# Substitutions in a nanobody designed against a BolA protein

The target was a BolA family transcriptional regulator from Alphaproteobacteria.

Target sequence: MTVKKNIEKKLNNQLQPTLLEVIDESALHAGHAHSRPEGETHFRVRVASSAFNDISRIAAHRMVHDIIKDELSGPIHALSLETIKP

Starting nanobody, numbered sequentially along the chain: QVQLVESGGGLVQAGGSLRLSCAASGNIDDIESMGWYRQTPGSQRELVATIKVRGGSFAGNTNYVDSVKGRFTISGDNAKNTVYLQMSSLKPEDTAVYYCNLELDLEGMKSKLSYWGQGTQVTVSS

The structures and binding effects described here, however plausible, were computed and not measured.

## 1. Leu113Arg and Tyr115Leu

Both substitutions fell in the nanobody's third binding loop, CDR3, where Leu113 rested against the target's His61 and Tyr115 against its Arg57. Predicted binding was weaker than for the starting design, which remained the baseline. The variant had no reliable pose from which to read contacts. A positive charge near the target's Arg57 may have been unwelcome, but losing the tyrosine ring could also have mattered.

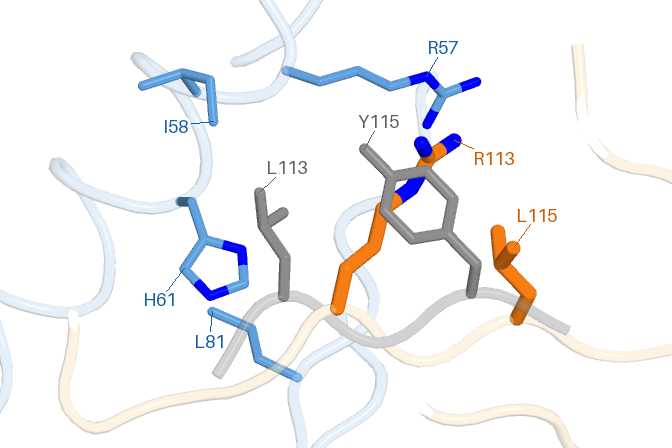
Leu113Arg and Tyr115Leu near target Arg57, Ile58 and His61, with old side chains in gray, new ones in orange and target residues in blue. Only one of the repeated predictions is pictured each time, with dashes for its possible hydrogen bonds; the text counts only contacts that most of the models share.

## 2. Ser111Pro

Ser111 in CDR3 hydrogen-bonded to the target's His61 through both side chain and backbone, and touched target Leu79. Proline ranked far lower, and its complex could not be modelled with confidence. It lacks serine's hydroxyl and restricts the backbone, either of which could have disrupted this attachment.

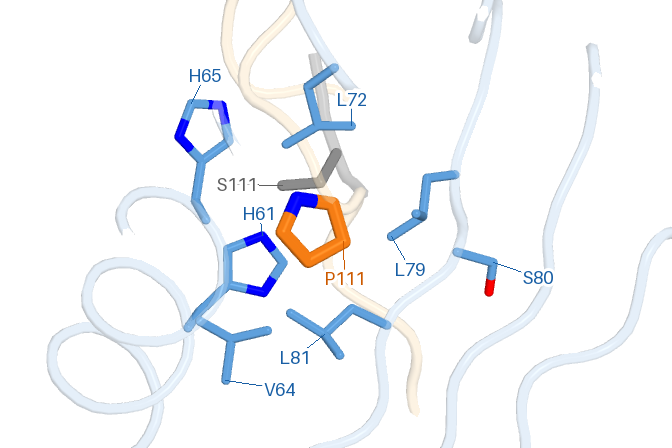
Ser111Pro, laid onto the earlier design's pose, near target His61, His65 and Leu79.

## 3. Ser111Val

Valine next replaced the same serine, between the target's His61 and Leu79. The substitution was computed to be unfavorable, again without a dependable pose. Valine leaves the backbone freer than proline does, so the result suggested that the small, hydrogen-bonding side chain was itself valuable.

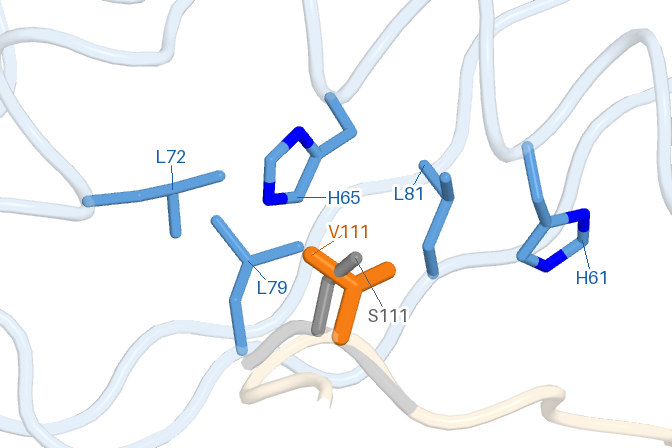
Ser111Val beside target His61, Leu79 and Leu81.

## 4. Ser111Ile and Lys112Arg

This variant changed Ser111, the partner of target His61, along with Lys112, whose backbone hydrogen-bonded to the backbone of target Leu79 and Leu81. It scored below the baseline and gave no trustworthy pose. Arginine preserved the charge at 112, making the bulky, nonpolar isoleucine the likelier cause, although the two were not separated.

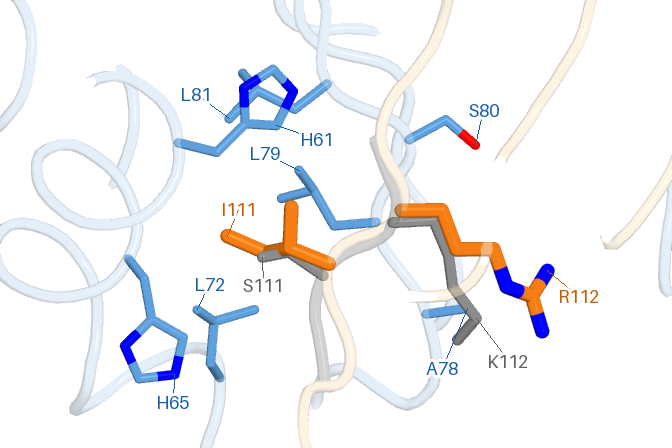
Ser111Ile and Lys112Arg near target His61, Leu79, Ser80 and Leu81.

## 5. Lys110Thr and Lys112Leu

Lys110 in CDR3 hydrogen-bonded to the backbone of target Leu72 and Ile76 and lay against Leu72 and His77, while Lys112 paired with the target strand at Leu79 and Leu81. Replacing both lysines was predicted to be harmful. No pose was convincing, but threonine was probably too short to reach the backbone groups that Lys110 had used.

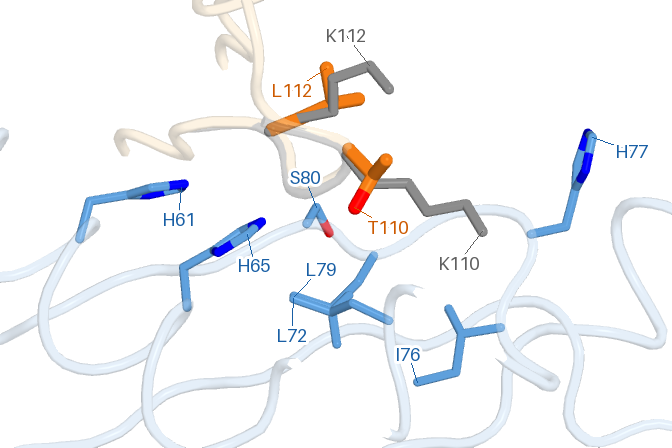
Lys110Thr and Lys112Leu near target Leu72, Ile76, His77 and Leu79.

## 6. Leu113Met

The nanobody's Leu113, which touched only His61 on the target, became methionine. Predicted binding was stronger, and this variant became the baseline. Met113 kept the His61 contact and added Arg57 and Ile58 on the same target helix. Its flexible, unbranched chain probably settled along that surface more easily while remaining hydrophobic.

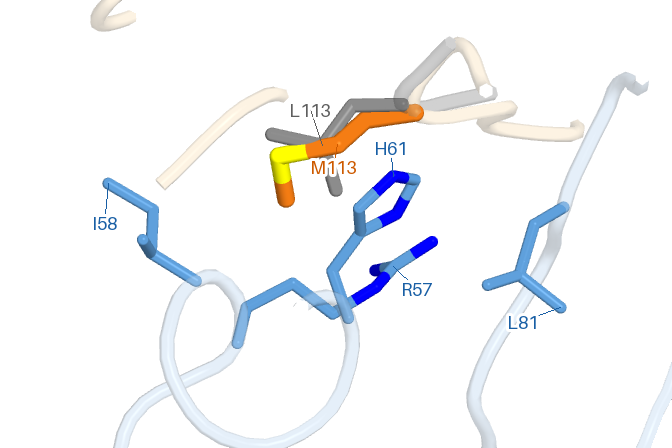
Leu113Met beside target Arg57, Ile58 and His61.

## 7. Met109His and Met113Leu

Met109 in CDR3 lay across the target's His61, Arg62 and His65, and Met113 across its Arg57, Ile58 and His61. With histidine at 109 and leucine back at 113, the design ranked far lower and had no credible pose. The reversal gave up the previous gain, and a rigid, polar ring may also have fitted the helix less well than Met109 did.

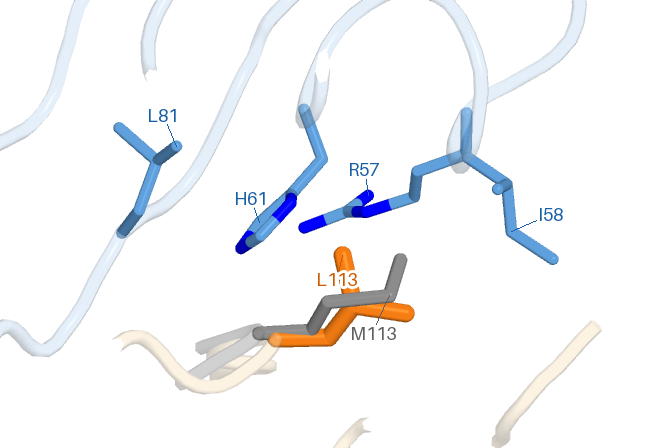
Met113Leu, one of the two substitutions, near target Arg57, Ile58 and His61.

## 8. Lys110His

Here Lys110, with its hydrogen bonds to the backbone of target Leu72 and Ile76, was changed alone. The variant scored below the baseline. His110 lost those bonds and only grazed target Ala78 and Leu79. Elsewhere, the nanobody's Glu103 gained a salt bridge and Ser114 a hydrogen bond, both with target Arg44, but these evidently did not compensate. Position 110 seemed to need a long hydrogen-bond donor.

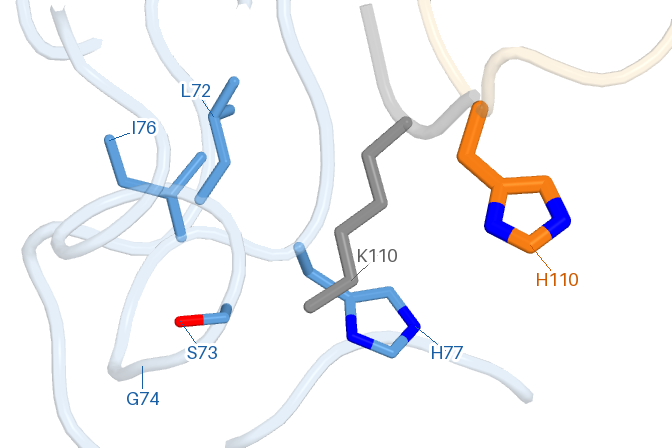
Lys110His near target Leu72, Ile76 and His77.

## 9. Met113Ile

Isoleucine took the place of Met113, which spanned the target's Arg57, Ile58 and His61. This was computed to be unfavorable. Only the His61 contact survived, suggesting that hydrophobicity was not enough and that a side chain branched close to the backbone covered this helix poorly.

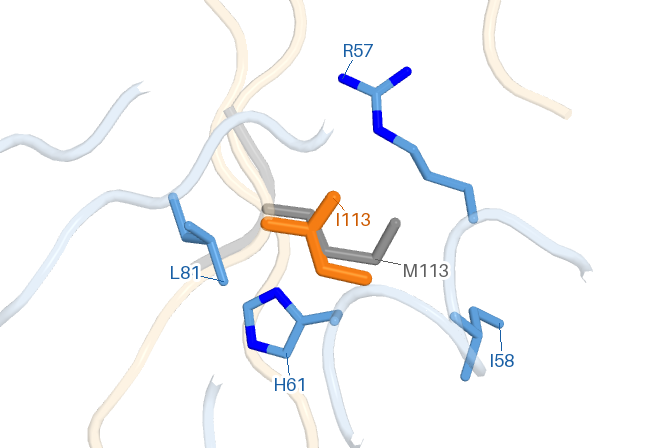
Met113Ile beside target Arg57, Ile58 and His61.

## 10. Leu106Ile, Lys110Arg and Lys112Leu

In CDR3, Leu106 touched target His61, Lys110 bonded to the backbone of target Leu72 and Ile76, and Lys112 paired with target Leu79 and Leu81. Together, the three substitutions were predicted to be harmless but no improvement, so the baseline stayed.

All of those interactions persisted, though Arg110 lost lysine's packing against Leu72 and His77. The nanobody's Glu103 and Ser114 again engaged target Arg44. Arginine apparently supplied the reach and donor groups needed at 110, and the tolerance of Leu112 pointed to threonine as the problem in variant 5.

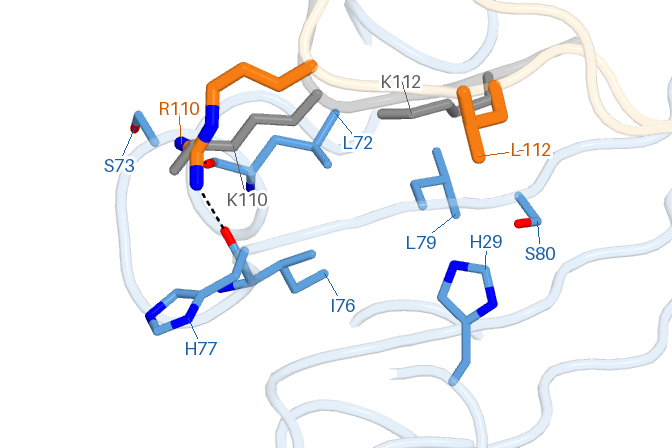
Lys110Arg and Lys112Leu near target Leu72, Ile76, His77 and Leu79.

## 11. Glu103Asp

Glu103 in CDR3, which hydrogen-bonded to target Ser80, was shortened by one carbon. The variant ranked higher and became the baseline. Asp103 kept that bond and formed a salt bridge with target Arg44. The nanobody's Asn101 also gained a hydrogen bond to Arg44, while its Leu106 and Ser111 added packing against target Ile58 and His61, respectively. Glutamate had reached Arg44 in some variants, but the shorter side chain may have held the charge in place more steadily.

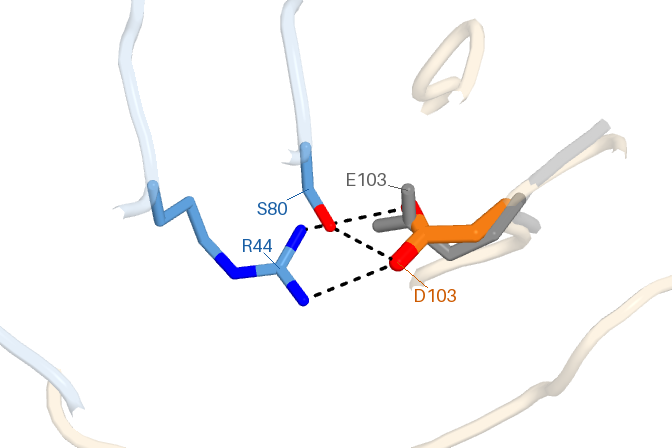
Glu103Asp beside target Arg44 and Ser80.

## 12. Asp105Pro and Lys112Tyr

Asp105 in CDR3 had no consistent target contact, and Lys112 bonded through its backbone to target Leu79 and Leu81. The pair was predicted to be helpful, and both substitutions were carried forward.

Tyr112 made the same backbone bonds, and Pro105 remained out of steady contact. The nanobody's Met109 picked up contact with target His61, while its Leu106 lost target Ile58. These shifts did not clearly explain the gain. Proline may have stiffened the loop, or tyrosine may have favored an extended strand, but neither was tested alone.

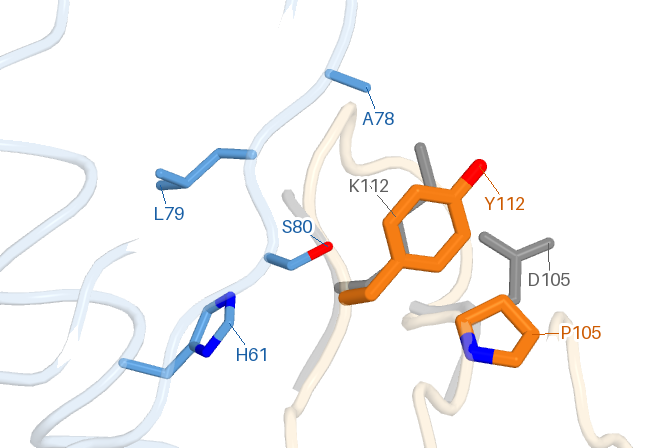
Asp105Pro and Lys112Tyr, with target His61, Ala78, Leu79 and Ser80.

## 13. Leu106Tyr, Met113Leu and Ser114Asp

The nanobody's Leu106 touched target His61, and its Met113 covered Arg57, Ile58 and His61. Ser114, also in CDR3, hydrogen-bonded to target Arg44, used its backbone to bind Arg57 and Leu81, and lay along Ser80 to Glu82. Predicted binding for the triple variant was much weaker.

The contacts gave little warning of this. Tyr106 touched target Ile58, His61 and His65 and hydrogen-bonded to Arg62, Leu113 here matched methionine's contacts, and Asp114 formed a salt bridge with Arg44. However, the nanobody's Met109 lost target His61 and its Ser111 lost packing with Leu79. Tyrosine may have crowded its neighbors, or aspartate may have sat uneasily near target Glu82.

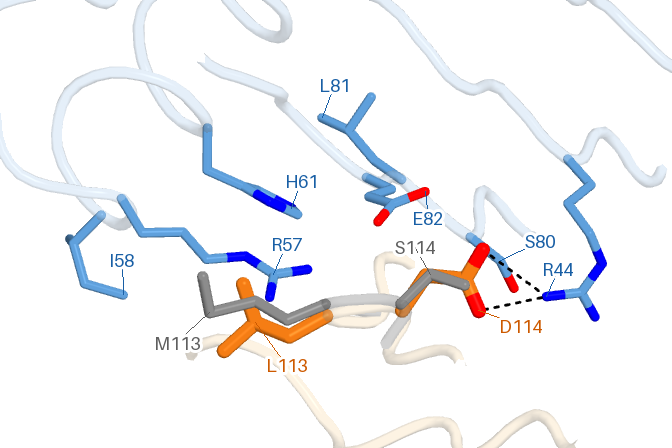
Ser114Asp and Met113Leu near target Arg44, Arg57, His61 and Glu82.

## 14. Lys52Ser and Asp103Trp

Lys52 in CDR2 only brushed target His29, whereas Asp103 held target Arg44 and Ser80. This variant scored far below the baseline. Ser52 made no steady contact, and Trp103 leaned on Ser80 without the salt bridge or hydrogen bond. The nanobody's Tyr37 and Asn101 also lost their bonds to Arg44, although its Arg45 gained one through the backbone. Disruption of this polar cluster by tryptophan was the likeliest explanation, though Lys52Ser could have contributed.

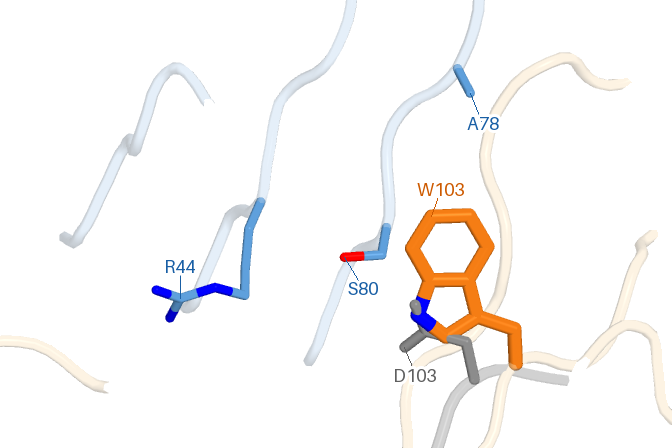
Asp103Trp beside target Arg44, Ala78 and Ser80.

## 15. Leu106Tyr and Ser114Lys

Leu106, next to target His61, again became tyrosine, while lysine replaced Ser114, which bonded to target Arg44, Arg57 and Leu81. The combination was computed to be strongly unfavorable and yielded no reliable pose. Lysine would have brought a positive charge near two target arginines. Still, both variants that changed Ser114 also carried Tyr106, so the effects of the two positions could not be disentangled.

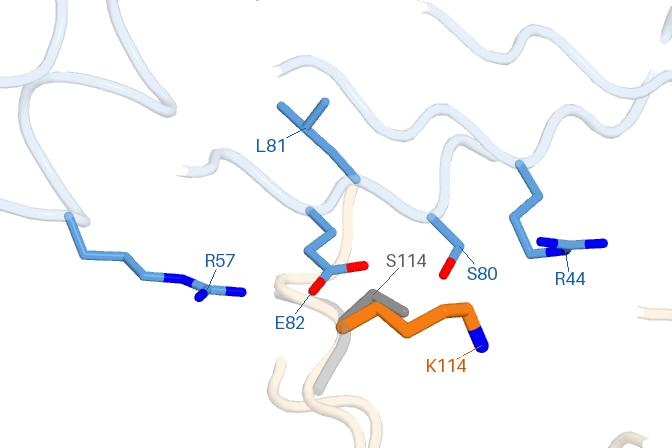
Ser114Lys near target Arg44, Arg57, Leu81 and Glu82.

## 16. Ile28Leu, Ser57Arg and Leu106Val

The nanobody's Ile28 in CDR1 and Ser57 in CDR2 made no steady target contacts, and its Leu106 touched target His61. The variant ranked higher and became the baseline. Val106 kept the His61 contact, and the other two new residues still had no consistent partners. The nanobody's Asn101 lost its bond to target Arg44, and its Ser114 lost packing with Ser80. The contacts therefore did not account for the improvement, and no single substitution could be credited.

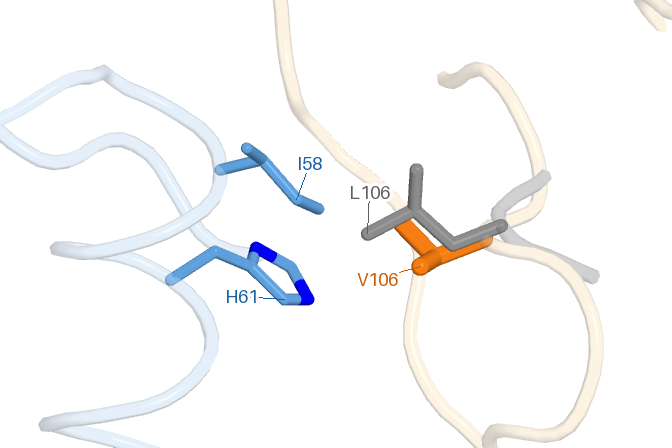
Leu106Val beside target Ile58 and His61.

## 17. Ser111Gly, Tyr112Phe and Tyr115Arg

In CDR3, Ser111 hydrogen-bonded to target His61 and touched Leu79, Tyr112 paired with target Leu79 and Leu81, and Tyr115 lay against target Arg57. Changing all three was predicted to be very harmful.

Gly111 lost the His61 bond and scarcely reached Leu79. Arg115 put a positive charge beside target Arg57, and the nanobody's Ser114 lost its backbone bond to that residue. Phe112 preserved the strand pairing and added contact with Ser80, so the other two substitutions were the more plausible causes.

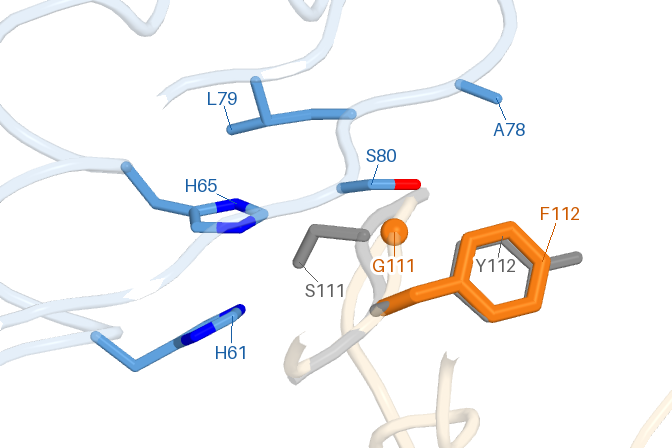
Ser111Gly and Tyr112Phe near target His61, Leu79 and Ser80.

## The final design

Variant 16 was the best overall, carrying Ile28Leu, Ser57Arg, Glu103Asp, Asp105Pro, Leu106Val, Lys112Tyr and Leu113Met. Its predicted binding was far stronger than that of the starting nanobody, and its interface was modelled with moderate confidence.

Final sequence: QVQLVESGGGLVQAGGSLRLSCAASGNLDDIESMGWYRQTPGSQRELVATIKVRGGRFAGNTNYVDSVKGRFTISGDNAKNTVYLQMSSLKPEDTAVYYCNLDLPVEGMKSYMSYWGQGTQVTVSS

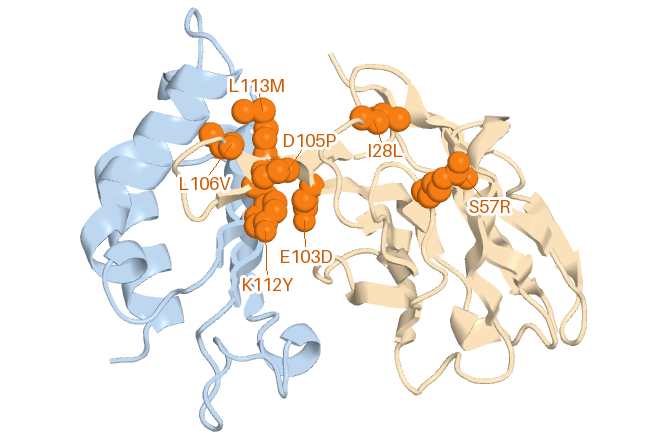
The final complex, with the target in pale blue, the nanobody in pale orange and side chains that differ from the start as orange spheres.

## What the predictions favored

The modelled interface centered on CDR3, whose backbone at 110, 112 and 114 paired with the target strand at Leu79 and Leu81. The side chain at 112 could vary, with lysine, leucine and tyrosine all appearing in competitive designs. Framework residues Tyr37 and Trp116 added support around target Arg44.

Along the target helix from Arg57 to His65, the predictions favored flexible methionine at nanobody position 113, a small hydrogen-bonding serine at 111 and a modest aliphatic residue at 106. Met109 and Tyr115 also lay against this helix and were never replaced with benefit. Position 110 called for a long donor, lysine or arginine, to reach the backbone of target Leu72 and Ile76. Target Arg44 and Ser80 were best served by aspartate at 103, with serine retained at 114.

The predictions argued against proline or branched nonpolar residues at 111, shorter side chains at 110 and isoleucine at 113. On the less certain evidence of combined substitutions, they also disfavored bulky aromatics at 103 and 106, and positive charges at 113 to 115, close to the target's Arg57.